# Replacements in a nanobody against a DUF2203 protein

The target was a DUF2203 domain-containing protein from a Gemmatimonadota bacterium.

Target sequence: MEPTHQPFTPASASRTLPLVSRIVLEAIELKREWRAAIHRFELLQVEADTGAESAAAREARRDAEGLAGRIDGCLEELAQVGCRMRDLERGLVEFPAELEGRPVLLSWQVGESEVAHWYEREDGPTERRPLDDLFALWGS

Starting nanobody, numbered sequentially along the chain: EVQLVESGGGLVQAGGSLRLFCAASGFTLSFFTIAWLRQAPGKRREWVALIKFDGSTDYADSVKDRFTISRDNAKNTVSLQMNSLKPEDTAIYFCARSLFFSYTLWGQGTQVTVSS

All structures and binding effects here were computed, not measured, and could be mistaken.

## F31V

For binding to the target, F31V was predicted to be very harmful. In the starting design, F31 in CDR1 lay against the target's helical residues I38, F41, R61 and A64. With valine there, the nanobody could no longer be placed reliably on the target. Valine is hydrophobic too, but was probably too short to cover the same surface.

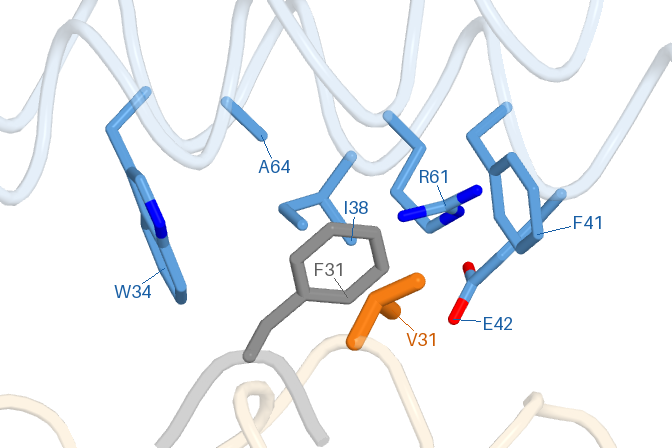
F31V, with the old side chain in gray, the new one in orange, and target residues including I38, F41, R61 and A64 in blue. In every panel, a dashed line is a polar contact in that particular model; a bond that most other predictions lack is treated as absent in the text.

## S30E and F31D

The short version for S30E with F31D: likely much worse binding. The binder's S30 had hydrogen-bonded to target R61, and the mutant gave no trustworthy complex. Acids can pair with arginine, but I suspect that putting a charge against target I38 and F41 cost more than any such pairing could return.

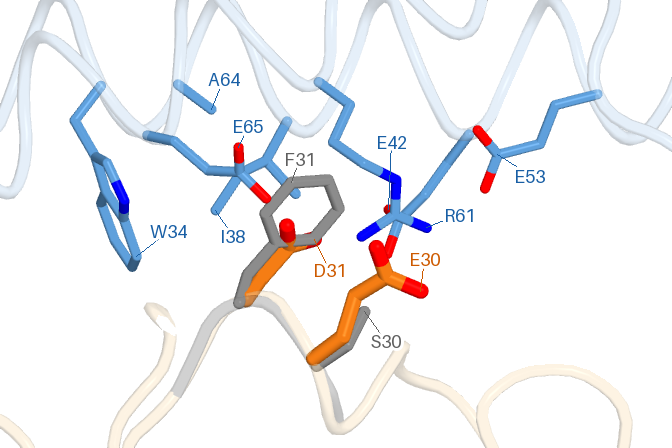
S30E and F31D, laid onto the earlier pose near target I38, R61, A64 and E65.

## F31Y, F100L and F101L

Adding F31Y, F100L and F101L was expected to make binding far weaker. In CDR3, F100 had rested on target I71 and L88, and F101 on target L75. The leucines kept the hydrophobicity but gave up the flat rings, while tyrosine brought a hydroxyl to position 31. No convincing pose remained, and I could not separate the effects.

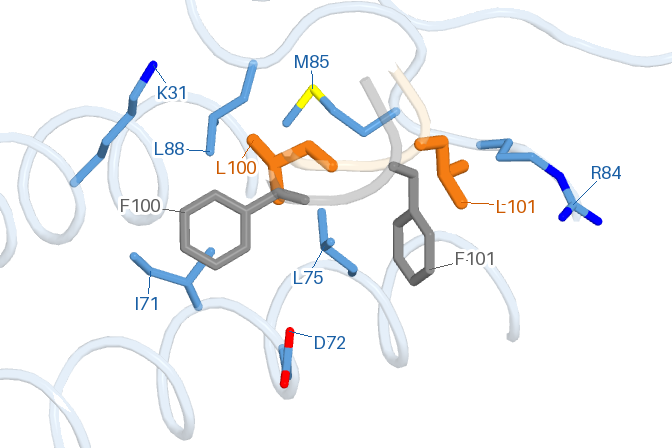
F100L and F101L, superimposed on the earlier pose beside target I71, L75 and L88.

## F31W

Predicted affinity after F31W stood far below that of the current lead, still the starting design. Tryptophan kept an aromatic ring at the position facing target I38, F41, R61 and A64, yet the binding mode became uncertain. With both a smaller and a larger hydrophobe faring badly, this patch seemed to select for shape.

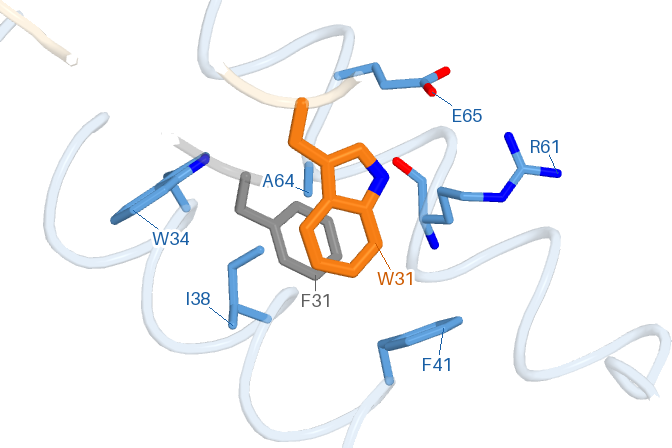
F31W among target W34, I38, F41, R61 and A64.

## S30R, F31G and F53Y

For binding, S30R, F31G and F53Y together were computed to be severely damaging. The binder's F53, in CDR2, had leaned on target E65 and A68, but the mutant had no dependable pose for comparison. Glycine removed the ring at 31, and arginine at 30 swapped a hydrogen-bond partner of target R61 for a like charge. Either could have hurt, whatever the tyrosine did.

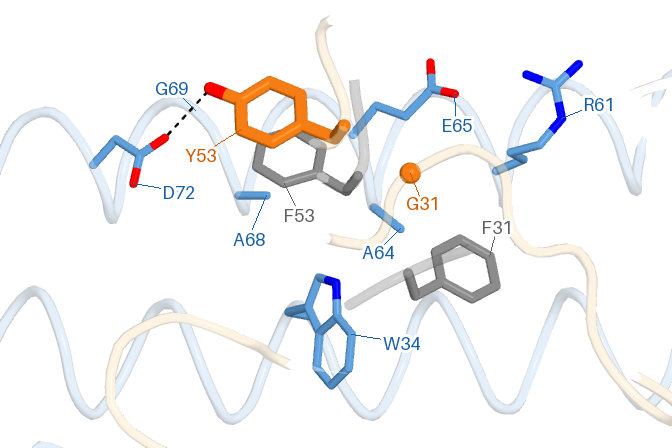
F53Y and F31G with target R61, A64, E65 and A68.

## F31I, F100G and F101V

In short, F31I, F100G and F101V likely meant much worse binding. They stripped the binder of rings that had covered the target from I38 and F41 across to I71, L75 and L88. The smaller residues presumably buried too little surface, and no well-defined complex emerged.

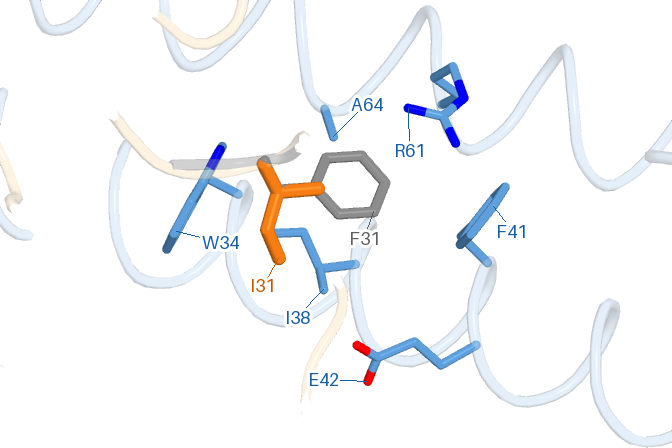
F31I, laid onto the earlier pose next to target I38, F41, R61 and A64.

## F31Y and K52Y

Introducing F31Y and K52Y was predicted to weaken binding greatly. The binder's K52 had formed a salt bridge with target D72, which a neutral tyrosine cannot reproduce. The mutant's placement was unreliable, so the loss could have come from that missing charge, the added hydroxyl at 31, or both.

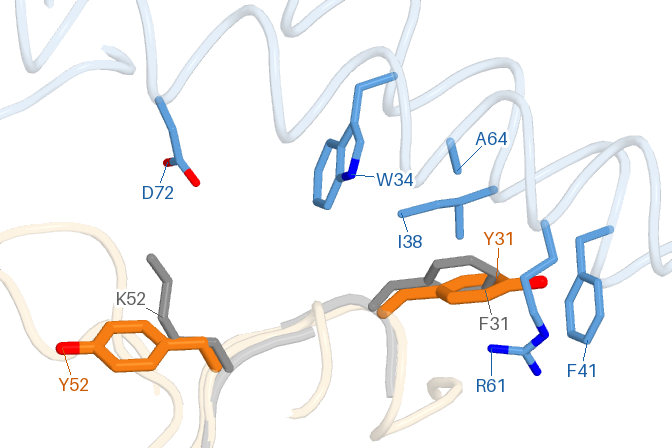
F31Y and K52Y, overlaid on the earlier pose with target I38, F41, R61 and D72.

## F31W, F32Q and S102T

Modelled affinity after F31W, F32Q and S102T fell far below that of the current lead. The binder's F32 had packed against target W34, while S102 only grazed target R86. No credible pose survived. Since F31W had been very damaging alone, this mutant said little about the other two replacements.

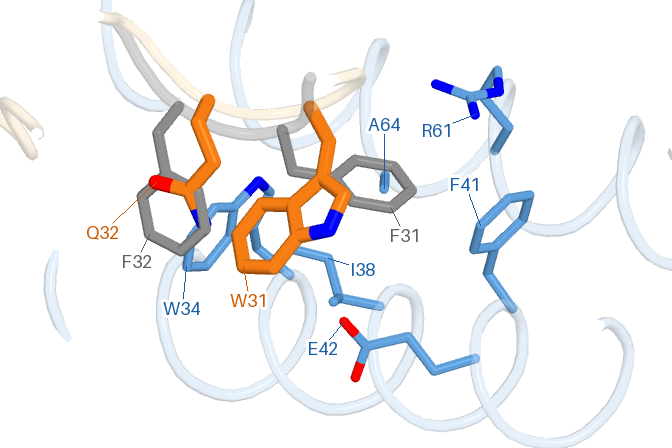
F31W and F32Q, set onto the earlier pose near target W34, I38 and F41.

## T104D

For binding to the target, T104D was predicted to be highly beneficial, and this mutant became the current lead. Neither threonine nor aspartate at this CDR3 position made a lasting contact with the target. The differences lay nearby: the binder's F101 gained packing against target M85, R86 and D87, while F100 lost target L88. The aspartate may have shifted how the loop sat, though its own contacts did not explain the gain.

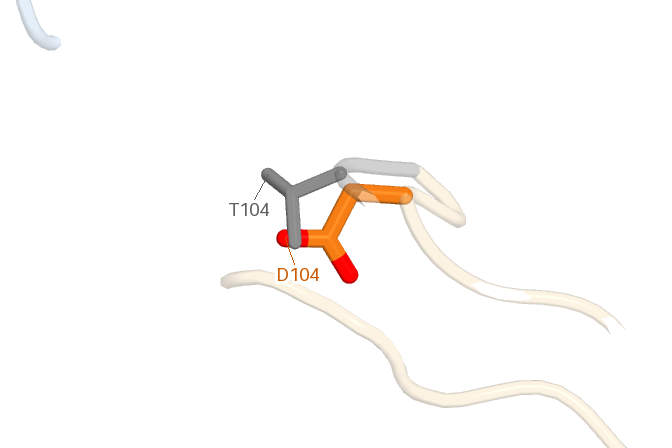
T104D, with no target residue close enough to be drawn.

## T28N and F31Y

The short version for T28N with F31Y: likely far worse binding than the new lead. The binder's T28 had held target E42 through hydrogen bonds, including one involving backbone, and the mutant could not be positioned with confidence. Asparagine may have lacked the geometry for that bonding, although F31Y had also appeared in earlier large losses.

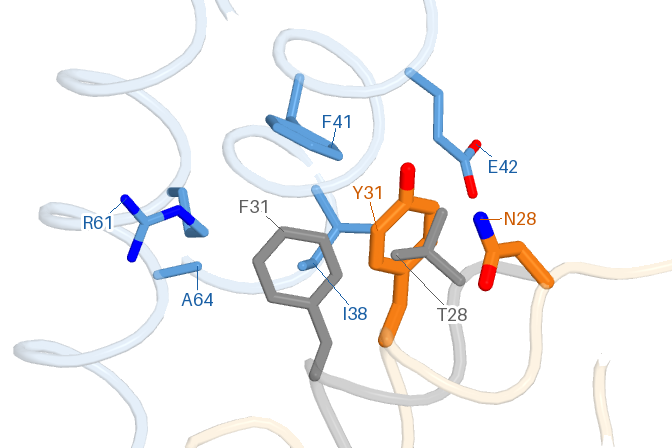
T28N and F31Y beside target I38, F41, E42 and R61.

## F32N and F101K

Adding F32N and F101K was expected to make binding much weaker. In the current lead, F32 lay on target W34, and F101 spread over target L75 and the stretch from M85 to L88. The mutant had no settled pose. A small amide and a charged lysine were probably poor substitutes for that ring packing, even with target D87 nearby.

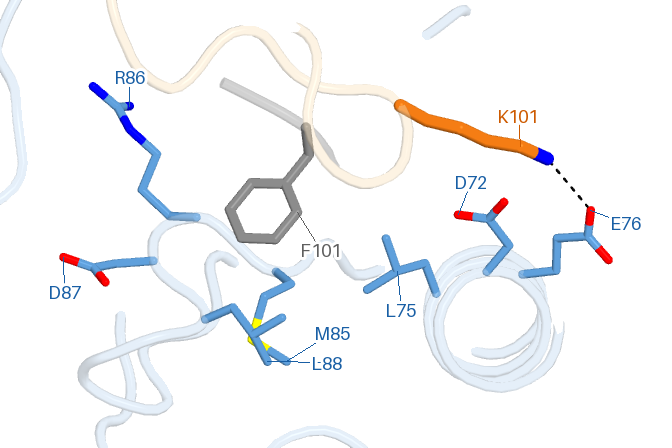
F101K with target L75, M85, R86, D87 and L88.

## S30Y, F53N and L99F

Computed affinity after S30Y, F53N and L99F stood far below that of the current lead. The binder's Y30 gave up serine's hydrogen bond to target R61, instead packing against R61 and E65 and bonding to the latter. Its F99 kept leucine's contacts with target K31 and W34 and reached L88 as well.

Against that, binder N53 barely brushed target A68, where phenylalanine had covered E65 and A68, and binder F101 let go of target R86, D87 and L88. The new contacts apparently did not repay those lost.

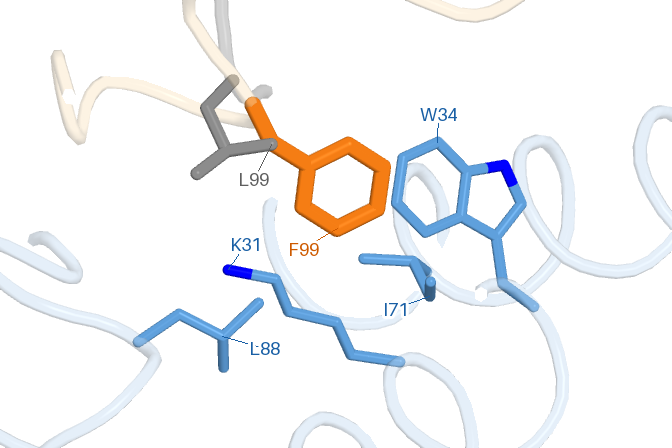
L99F among target K31, W34, I71 and L88.

## T28I and F31L

For binding, T28I with F31L was predicted to be very harmful. Isoleucine lacks the hydroxyl that threonine could offer target E42, and leucine lacks the flat face that had met target I38 and F41. Both were plausible costs, but there was no reliable complex to inspect.

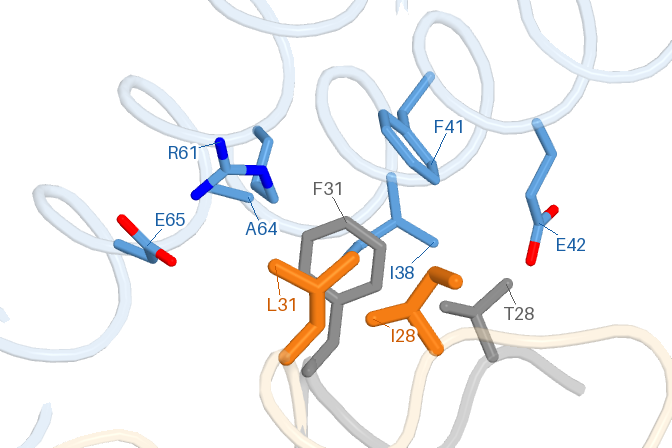
T28I and F31L near target I38, F41, E42 and R61.

## F100S

In brief, F100S likely meant much worse binding. In the current lead, F100 sat against target W34, A68 and I71, and serine left the nanobody without a clear binding mode. Because this replacement came alone, it argued for a large hydrophobic side chain at 100 as an anchor.

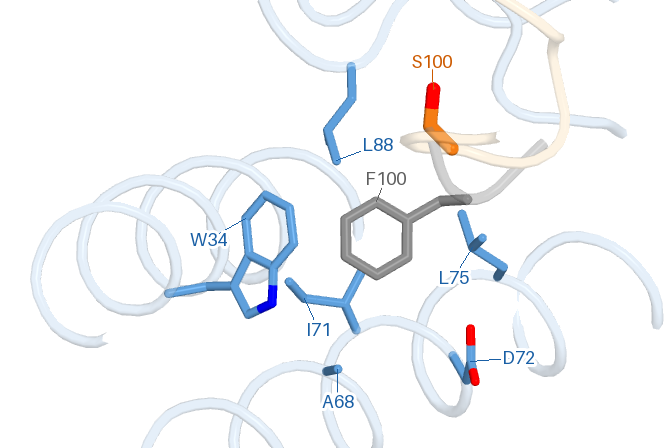
F100S, laid onto the earlier pose with target W34, A68, I71 and L88.

## F32Y and F53R

Adding F32Y and F53R was expected to make binding tighter, and both joined T104D in the current lead. The binder's Y32 stayed on target W34, as phenylalanine had. Its R53 gave up packing against target E65 but kept A68 and formed a salt bridge with D72. Arginine suits such a spot, since its long stem can pack while its tip meets an acid. That was a tempting explanation, but neither replacement was tested alone.

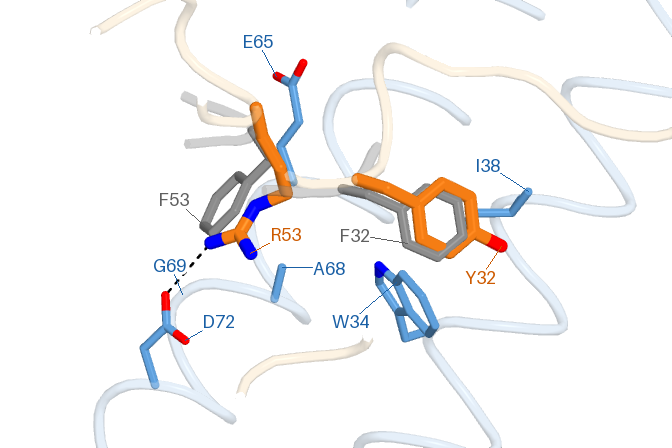
F32Y and F53R with target W34, I38, E65, A68 and D72.

## F31L and F101H

Predicted affinity after F31L and F101H stood below that of the current lead. The binder's L31 still touched target I38, F41 and R61 but missed A64. Its H101 kept target L75 and lost M85 through L88, while F100 picked up target K31 and L88. Leucine at 31 could therefore support a pose in this background, although the thinner packing at 31 and 101 probably accounted for the decline.

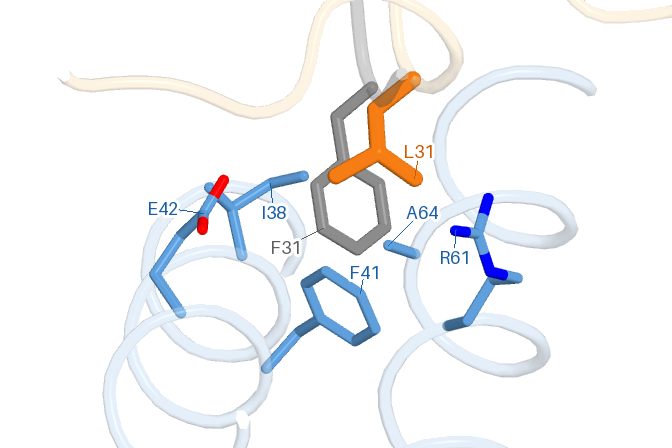
F31L against target I38, F41, R61 and A64.

## S102T

For binding to the target, S102T was computed to be harmful. Serine at this CDR3 position had no persistent target contact, and threonine only skimmed target R86. So faint a contact did not explain the loss.

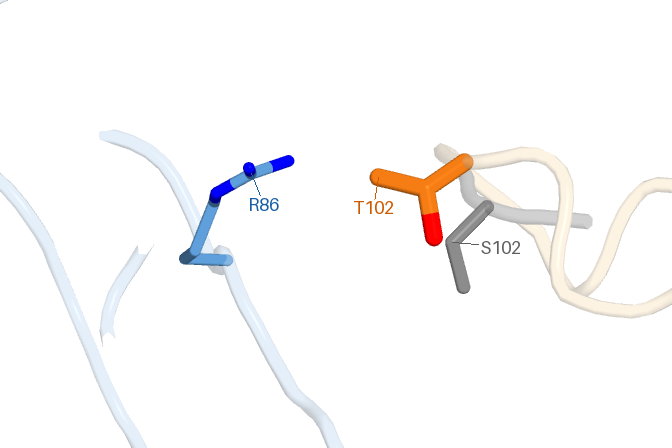
S102T beside target R86.

## S98D, L99S and S102T

The short version for S98D, L99S and S102T: likely better binding, and all three were kept. Binder position 98 made no steady contact before or after. At 99, leucine had packed against target K31 and W34, whereas serine kept W34 and made a backbone hydrogen bond to K31. The binder's T102 lightly touched target K31 and E89, F100 gained target L88, and F101 lost target R86, D87 and L88.

I read this as CDR3 settling differently. S102T had been unfavorable alone, so its companions either outweighed it or changed its effect.

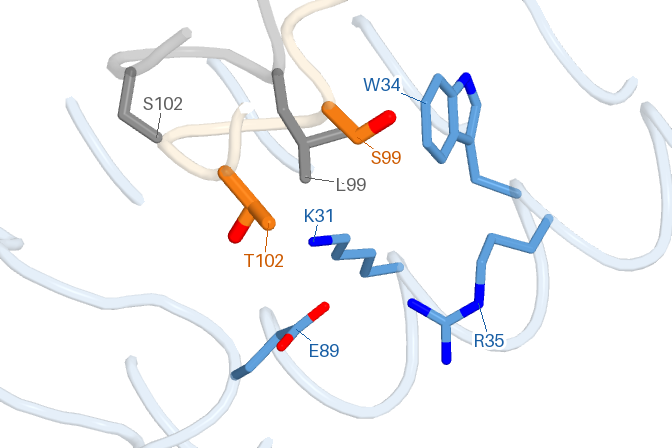
L99S and S102T near target K31, W34, R35 and E89.

## The design with F32Y, F53R, S98D, L99S, S102T and T104D

That last mutant was the best overall, with a confidently modelled interface and predicted binding far better than at the start.

Final sequence: EVQLVESGGGLVQAGGSLRLFCAASGFTLSFYTIAWLRQAPGKRREWVALIKRDGSTDYADSVKDRFTISRDNAKNTVSLQMNSLKPEDTAIYFCARDSFFTYDLWGQGTQVTVSS

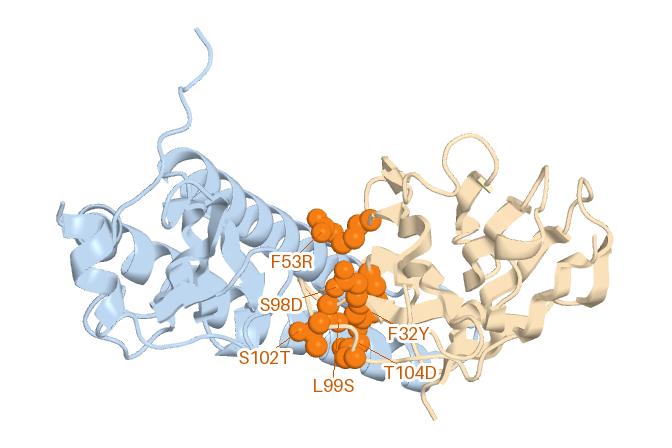
The whole final complex, with the target in pale blue, the binder in pale orange and the side chains that differ from the start as orange spheres.

## What this target wanted from a binder

The predictions favored phenylalanines at binder positions 31, 100 and 101. In the final complex, F31 covered target I38, F41, R61 and A64, F100 met target K31, W34, A68, I71 and L88, and F101 lay on target L75 and M85. The case was firmest at 31 and 100, where single replacements caused large predicted losses. Position 101 was only ever changed alongside others.

Around that core, they favored small hydroxyl residues at binder 28 and 30, bonding to target E42 and R61, an aromatic at 32 against target W34 and I38, and a positive charge facing target D72, supplied by K52 at the start and R53 at the end. In CDR3 they favored aspartate at 104, despite its lack of steady contact, and D98, S99 and T102 as a set.

The changes to avoid, by these predictions, were a smaller or larger side chain at binder 31, a small polar one at 100, S102T on its own, and combinations that removed the phenyl rings at 32 or 101 or disturbed the hydrogen bonds at 28 and 30.